Minibinder against the Immunity MXAN-0049 protein domain-containing protein from Bacteroidota: what each swap does at the interface

The binder covers a surface of the target assembled from several separate stretches: the loop from Asn22 to Ser27, the strand residues Asn29 to Ile31, the helix carrying His35 and Lys36, the loop around Gly71 and Pro73, and the chain end from His194 to Tyr197. Aromatic residues (Tyr23, Phe134, Phe167, Tyr197) offer greasy patches, and Arg25, Lys36 and Arg166 add positive charge. The binder is a 76-residue bundle of four helices. The complexes are computed models, and every change in binding is likewise a prediction, not a measurement.

Target sequence: MYSLGPTTKKMEHKDFYLMSENYNRGSLNLIPKLHKELDINKLFRNEYVIDKTVEFIVNTGSKNFDMLNSGFPGVFLISKRLVDLLRKCNATGWDSIPTIIQGNEAIEYYLLTVTGRCSAIDYEMSESFLKAPFTTSGKSIEAKRGLYFDLKSWDGSDIFTPKESRFTFVTEKVKSLLLNSKVTNIAFENITKHEVY

Starting design, which is the running best to begin with: MSFIEKVKEFLKENNIEAAEAREKLVELFKKASDDKEFVDMAVNIFLKVFFGGEGLSAKEAKLLKKFIERFEEENA

Folding the sequences together gives this model.
């Protein structure tokens, strides 16, 4: 009884992507109604027991893209279509919370929560550099490139968040699935390329 | 002091929570443009940085740069 498997490839930081909304024009944009009563960090991290519906009001926009800004920075609403795609591919490290959007067509949206985990970002590993200013009259900006974490701390989830952050990291598997499925208003950036100011 | 640093200091000095910050930032950012979607996009990116503790993707940096340039042109 012997099984011959290939050597498992070691994961590197370049194998992970930061997932976010794409800011497509006309994107439905929302204002949360219950923000005072919620610890949004715990909600995003799925560490909060919710006894109330998470409700939103339409702020601007009218297009029902698959990924929306939730009005909570770094936290997104995702369409039922996107939820179903993640379930079908057995993506790990996420969950969802049903929402109500007042003043919108009855399209189901869910608040994306992240249960996958890795260590906090180690900014000592990032490349320090001087970036050109945002405007012609501004001064150069000290910046860092690369969101590095302790790879041994990664729990192996397809969707995960570093400790003490609202970053949503995904594997190549999730990125490819969502891009090939033409998910709308979604963006991916290799974590080694992400710039912090 | 850069535009971003000035707005961050304003929010910190006034102990403004995220919901209150959105409303005040919309009123401030309207000085750059009457394009409501552009203003809202800029507000959302700024809130992500200030309250989310995150940096900016390349696309976000480009969009924010465009907004800041417009703001400085309209309010110079």
């Amino acid at each position: 009884m012997y099984s011959l498997g290939p050597t498992t490839k070691k994961m590197e930081h370049k194998d992970f992507y930061l997932m976010s909304e794409n800011y497509n024009r006309g994107s439905l944009n929302l204002i949360p109604k219950l923000h005072k009563e919620l610890d949004i960090n715990k909600l995003f991290r799925n560490e909060y027991v919710i006894d109330k519906t998470v409700e939103f009001i339409v702020n601007t926009g009218s297009k029902n893209f698959d990924m929306l800004n939730s009005g909570f920075p770094g936290v997104f609403l995702i369409s039922k279509r996107l939820v179903d795609l993640l379930r079908k591919c057995n993506a790990t490290g996420w969950d969802s919370i049903p929402t109500i959007i007042q003043g919108n067509e009855a399209i189901e949206y869910y608040l994306l929560t992240v249960t996958g985990r890795c260590s906090a970002i180690d900014y000592e590993m990032s490349e320090s550099f001087l970036k050109a200013p945002f405007t012609t009259s501004g001064k150069s900006i000290e910046a860092k490139r690369g969101l590095y974490f302790d790879l041994k701390s990664w729990d192996g989830s397809d969707i995960f968040t570093p400790k003490e952050s609202r970053f949503t990291f995904v594997t190549e598997k999730v990125k490819s699935l969502l891009l090939n499925s033409k998910v709308t208003n979604i963006a991916f950036e290799n974590i080694t390329k992400h710039e912090v100011y | 002091m850069s535009f971003i640093e000035k707005v961050k200091e304003f929010l910190k000095e006034n102990n403004i929570e995220a919901a209150e910050a959105r409303e005040k930032l919309v009123e401030l950012f309207k000085k750059a443009s009457d394009d409501k979607e552009f203003v809202d996009m800029a507000v959302n990116i700024f809130l992500k940085v200030f309250f989310g503790g995150e940096g900016l993707s390349a696309k976000e940096a480009k969009l924010l740069k465009k907004f800041i340039e417009r703001f400085e042109e309209e309010n110079a």

The A19L mutant, changed in the binder's second helix, leaves predicted binding unchanged, and the running best keeps Ala19. That alanine packs against the target's His35, whereas Leu19 rests on the target's Pro32 instead. One small contact replaces another, which probably accounts for the even result.

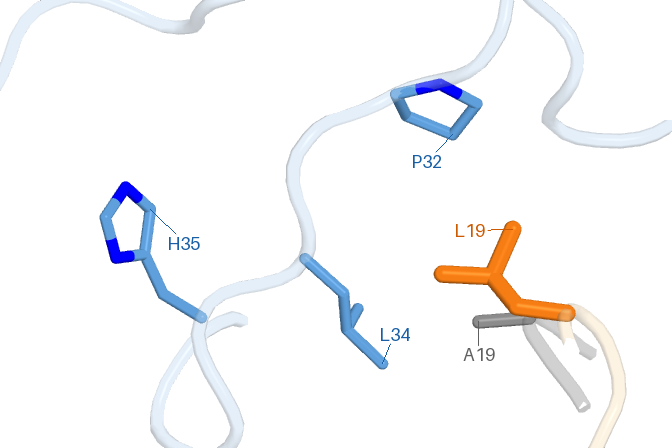
Swap A19L, with the old side chain in gray, the new one in orange and the target's Pro32, Leu34 and His35 in blue. Dashes in these pictures mark polar contacts in a single prediction; only those that persist from model to model count as bonds in the text.

Next is L56E, in the loop between helices 3 and 4. Its predicted binding is level with the running best, which stays as it is. Leu56 packs on the target's Tyr197, and its backbone hydrogen-bonds to the backbone of the target's Glu195. Glu56 keeps both contacts and adds a salt bridge with the target's Lys131 and a hydrogen bond to Tyr197. These polar gains may only offset the loss of a greasy side chain.

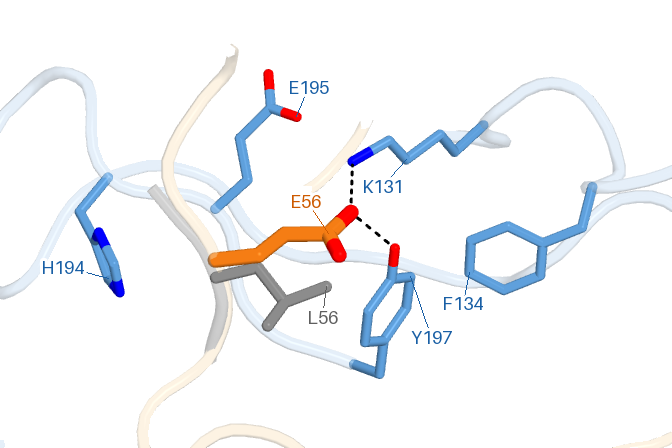
Swap L56E, shown with the target's Lys131, Phe134, His194, Glu195 and Tyr197.

The mutant combining R22N in helix 2 with A58E in helix 4 is predicted to bind worse, so neither swap is kept. In the running best, the Arg22 side chain hydrogen-bonds to the backbone of the target's Gly71, and the backbone of Ala58 hydrogen-bonds to the target's Glu189. The mutant's model is too uncertain to show what replaces them. Asparagine is much shorter than arginine and may not reach Gly71, but the pair does not show which swap does the harm.

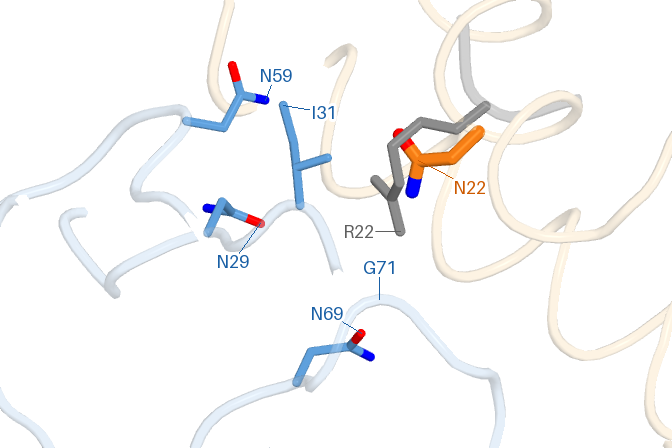
Swap R22N, shown with the target's Asn29, Ile31, Asn59, Asn69 and Gly71.

With N44F and F51L, both in helix 3, predicted binding is reduced, and the running best is retained. Asn44 hydrogen-bonds to the target's Asn29 and packs on its Asn69, while Phe51 only grazes Pro73 and Arg166. No reliable new contacts can be read from the model. Phenylalanine cannot replace the hydrogen bond of Asn44, which may be part of the problem.

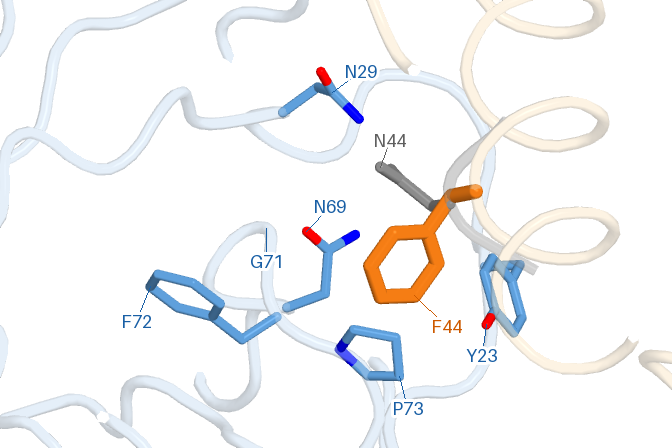
Swap N44F, shown with the target's Tyr23, Asn29, Asn69, Gly71, Phe72 and Pro73.

The R22E and A58L mutant underperforms the running best in silico and is dropped. The contacts at stake are again the one from Arg22 to the backbone of Gly71 and the one from the backbone of Ala58 to Glu189, and the mutant's own contacts remain unclear. Glutamate, like asparagine, is shorter than arginine, so lost reach is a plausible reason. Position 58 changes here too, however, and its share is unknown.

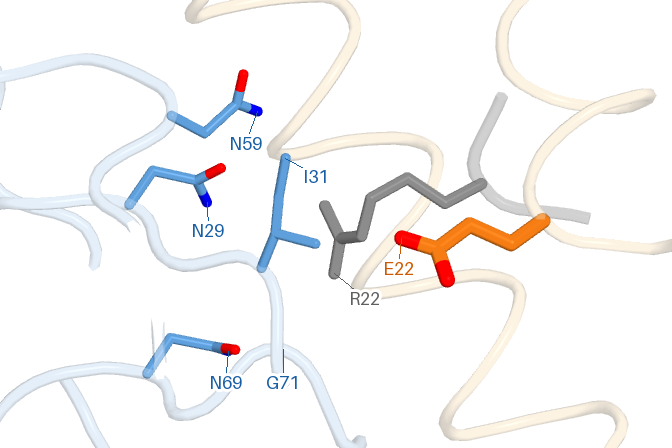
Swap R22E, shown with the target's Asn29, Ile31, Asn59, Asn69 and Gly71.

F51Y in helix 3 and L63A in helix 4 together have a negative predicted effect, and the running best does not change. Phe51 sits at the edge of the interface near Pro73 and Arg166, while Leu63 packs on the target's Tyr23. The model does not settle where the new side chains go. Alanine offers Tyr23 much less surface than leucine, which may weaken that patch.

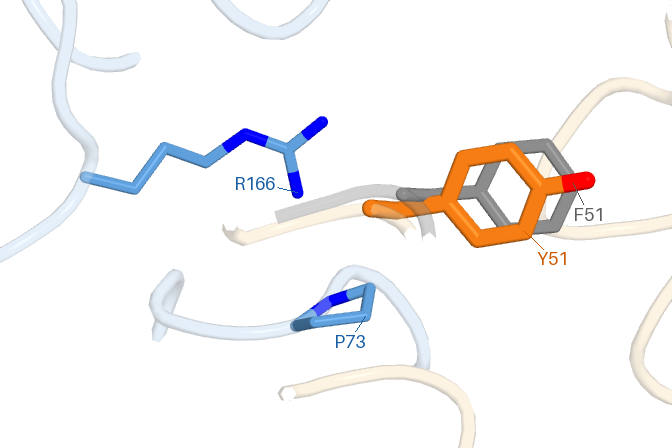
Swap F51Y, shown with the target's Pro73 and Arg166.

For E54I, in the loop after helix 3, the prediction is a tie, and Glu54 remains in the running best. Both side chains pack on the target's Phe167, and in the mutant the binder's Lys48 also gains contact with Pro73. The shared packing suggests that contact with this aromatic ring does not depend on a charge at position 54.

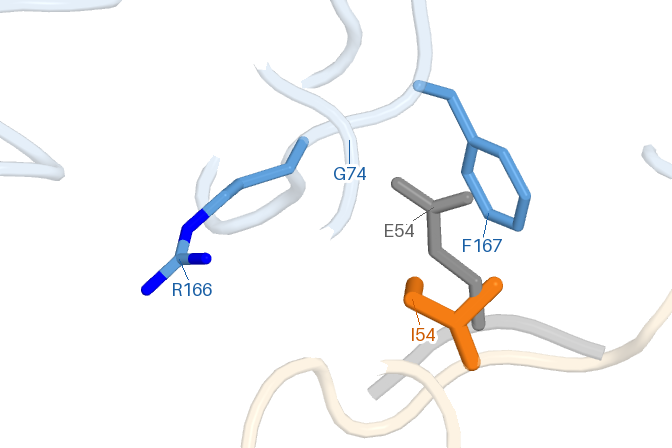
Swap E54I, shown with the target's Gly74, Arg166 and Phe167.

The mutant carrying E37D in helix 3 and L56K in the loop is expected to be a weaker binder than the running best, which is kept. Glu37 forms a salt bridge with the target's Arg25, and its side chain hydrogen-bonds to the backbone of Gly26. Leu56 packs on Tyr197 and pairs with Glu195 through its backbone. The mutant's contacts cannot be read with confidence. Aspartate has the same charge as glutamate but is shorter, so it may not make both of Glu37's contacts.

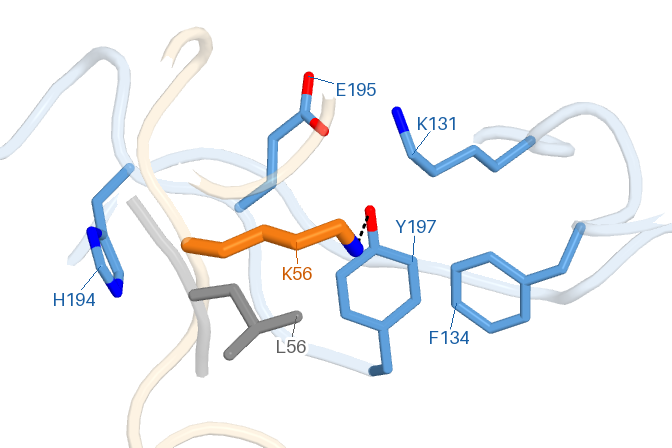
Swap L56K, shown with the target's Lys131, Phe134, His194, Glu195 and Tyr197.

D35V, in the loop before helix 3, is paired with L56V, and the mutant is predicted to bind worse. The running best stands. Asp35 forms a salt bridge with the target's Arg25, and Leu56 has the contacts with Glu195 and Tyr197 described above. The mutant's model leaves their replacements unresolved. Valine has no charge to offer Arg25, a likely but unisolated cost.

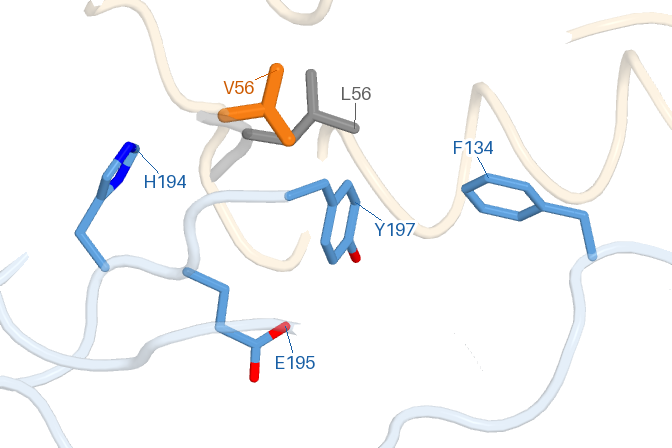
Swap L56V, shown with the target's Phe134, His194, Glu195 and Tyr197.

Combining D35N with L47F in helix 3 reduces predicted binding, and neither swap is carried forward. Asp35 pairs with Arg25, while Leu47 makes only slight contact with Pro73. Again the new contacts are uncertain. Asparagine is close to aspartate in size but neutral, so the lost charge may matter, though the phenylalanine could also contribute.

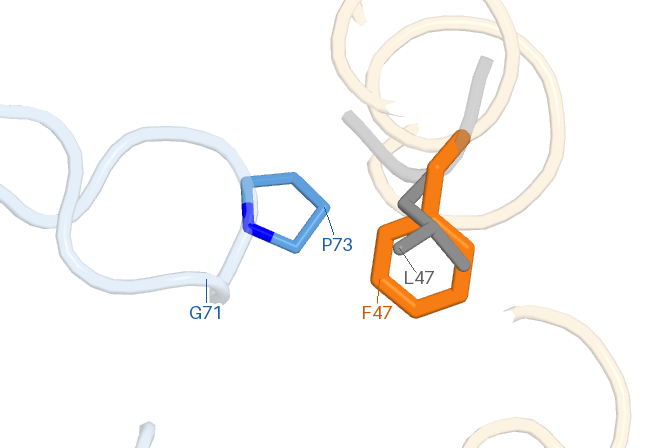
Swap L47F, shown with the target's Gly71 and Pro73.

The mutant with A18E in helix 2 and D40A in helix 3 is predicted to bind better and becomes the running best, with both swaps carried forward. Ala18 has no lasting contact with the target, whereas Glu18 forms a salt bridge with Arg166. Asp40 packs on Asn29 and hydrogen-bonds to Asn59, and Ala40 keeps only the packing. Elsewhere, the binder's Lys48 gains contact with Pro73 and Leu64 with Phe134. The new charge pair may outweigh the lost hydrogen bond, but the two swaps are not separated here.

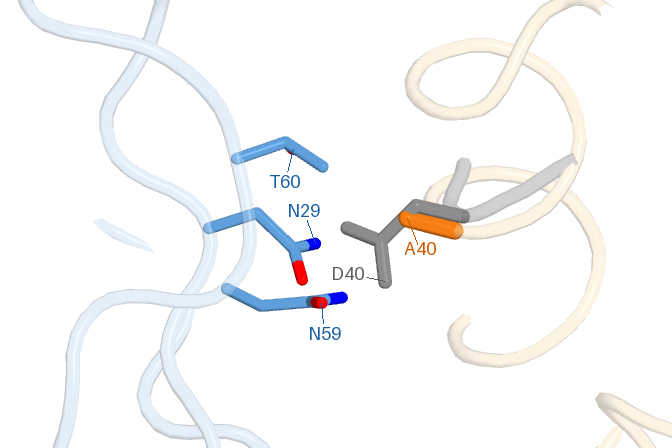
Swap D40A, shown with the target's Asn29, Asn59 and Thr60.

E54Q and L56M, both in the loop before helix 4, outperform the running best in silico, and both are kept. Gln54 retains the side-chain hydrogen bond to the backbone of Arg166 and the packing on Phe167. Met56 still packs on Tyr197 and now touches Phe134 as well, although the backbone pairing with Glu195 is absent from this model. Contacts from Ala58, Leu64 and Lys65 are also lost. Methionine's long, flexible, greasy side chain suits two aromatic neighbors, a possible reason for the gain that this pair cannot prove.

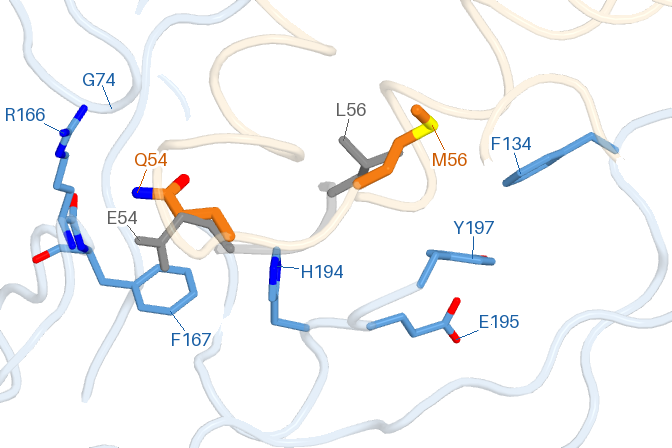
Swaps E54Q and L56M, shown with the target's Gly74, Phe134, Arg166, Phe167, His194, Glu195 and Tyr197.

E18A, a single swap that restores the original alanine in helix 2, makes predicted binding worse, so Glu18 stays. In the running best, Glu18 packs on His35 and Pro73 and forms a salt bridge with Arg166. Ala18 has none of these contacts. Ala19, Leu47 and Gln54 each lose a contact too, while Leu64 regains Phe134. Losing the charge pair with Arg166 is the simplest explanation.

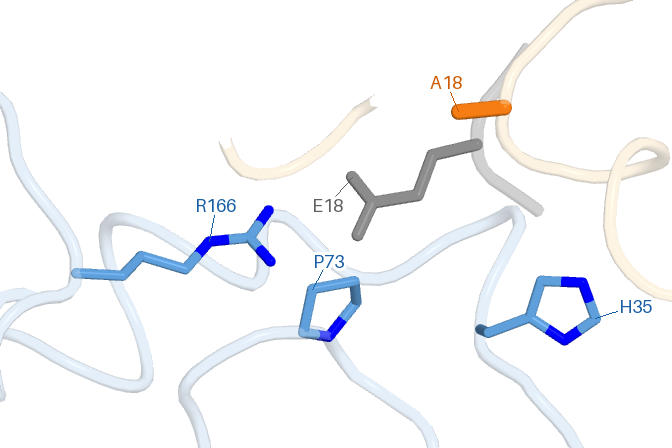
Swap E18A, shown with the target's His35, Pro73 and Arg166.

The A19E and E37K mutant is predicted to bind far worse than the running best, which is unchanged. Ala19 packs on the target's His35 and Lys36, but Glu19 finds no stable partner. Glu37 gives up its salt bridge with Arg25 and its hydrogen bond to the backbone of Gly26, and Lys37 packs on Thr60 instead. A positive lysine near Arg25 is probably unfavorable, though Glu19 may share the blame.

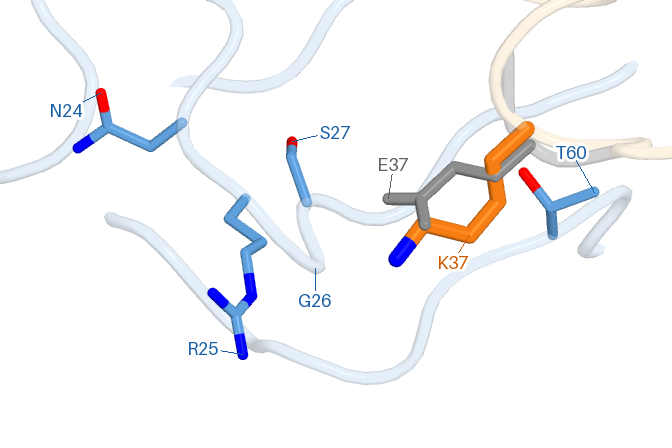
Swap E37K, shown with the target's Asn24, Arg25, Gly26, Ser27 and Thr60.

N44H in helix 3 and Q54E in the loop together cause a large drop in predicted binding, and both are left out. His44 keeps its packing on Asn69 and adds Tyr23. Glu54 still packs on Phe167 and gains a backbone hydrogen bond to His194, but loses the side-chain hydrogen bond to the backbone of Arg166. Ala19 also loses its contacts with His35 and Lys36. These losses may contribute, but they do not show which swap matters more.

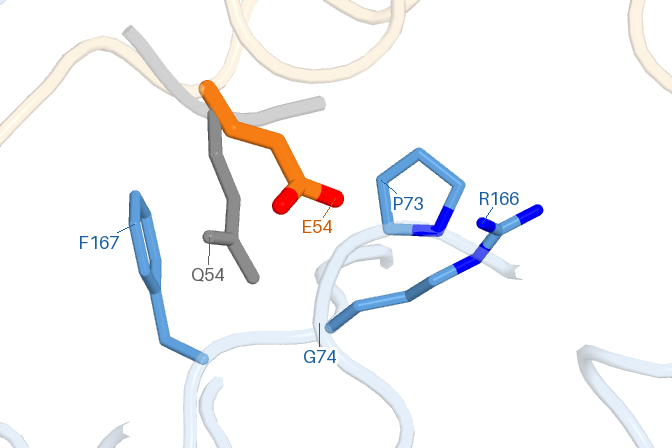
Swap Q54E, shown with the target's Pro73, Gly74, Arg166 and Phe167.

L64M, in helix 4, is predicted to bind far better and joins the running best. Neither Leu64 nor Met64 makes a lasting contact with the target in these models. Nearby, the binder's Lys65 gains packing on Phe134, while its Lys36 loses contact with Thr60. Such small changes do not explain so large an effect.

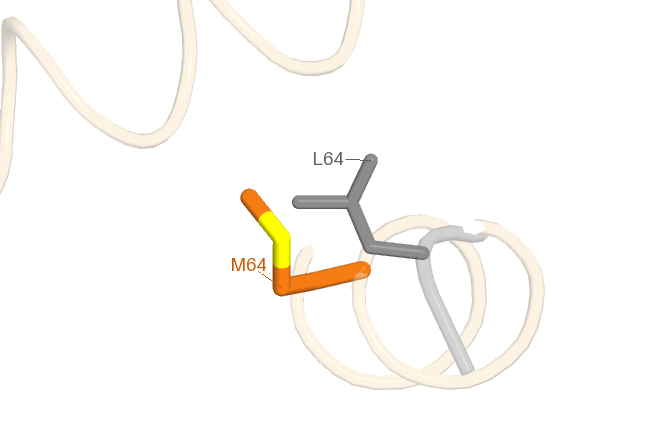
Swap L64M, with no target residue close enough to be drawn.

The N44D mutant, in helix 3, matches the running best in predicted binding, and Asn44 is retained. Both side chains pack on the target's Asn69, and Asp44 adds a hydrogen bond to Asn29. Aspartate and asparagine are similar in size and both polar, which may be why the exchange is neutral.

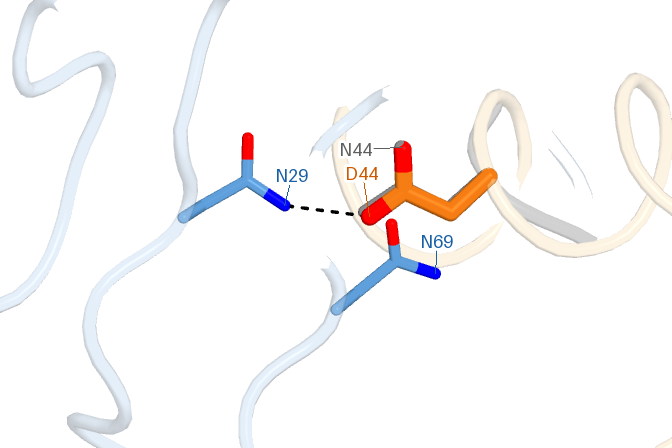
Swap N44D, shown with the target's Asn29 and Asn69.

The overall best design carries A18E, D40A, E54Q, L56M and L64M, and is predicted to bind far better than the starting design: MSFIEKVKEFLKENNIEEAEAREKLVELFKKASDDKEFVAMAVNIFLKVFFGGQGMSAKEAKLMKKFIERFEEENA

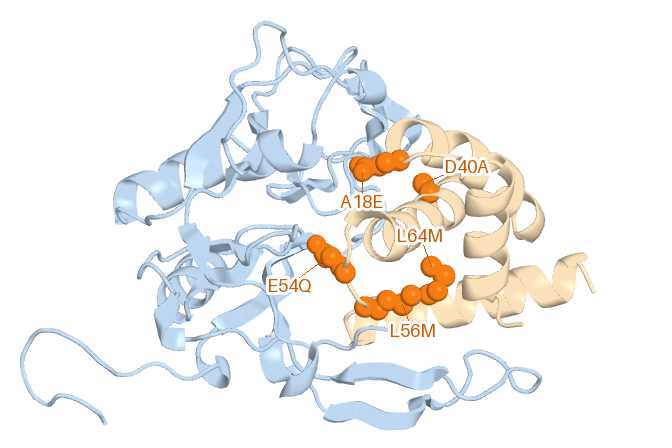
The whole complex, with the target in pale blue, the binder in pale orange and the side chains that differ from the start as orange spheres.

What this target wants from a binder, as far as the predictions go, is negative charge facing its arginines. Glu18, opposite Arg166, has the clearest support, because removing it alone weakens predicted binding. Asp35 and Glu37, both facing Arg25, also look worth keeping, though every change there came with another swap. The predictions favor a long arginine at position 22 to reach the backbone of Gly71, with the same caution.

The greasy side chains of Met41, Ile45 and Leu63 suit Tyr23, and Ile4 and Ile68 suit Phe134. Of these, only Leu63 was changed, and only in a pair. Lys59 and Glu60 add hydrogen bonds to Asn22 and Tyr23.

In the loop, Gln54 and Met56 are favored together. Position 56 tolerates glutamate, while lysine and valine appear only in weaker pairs. Position 44 accepts asparagine or aspartate, while phenylalanine and histidine appear only in weaker pairs. At position 19, alanine and leucine are equivalent, and glutamate is best avoided. Met64 is strongly favored for reasons the contacts do not reveal. Above all, the predictions advise against placing positive charge beside Arg25 or shortening the side chains that reach across to the target.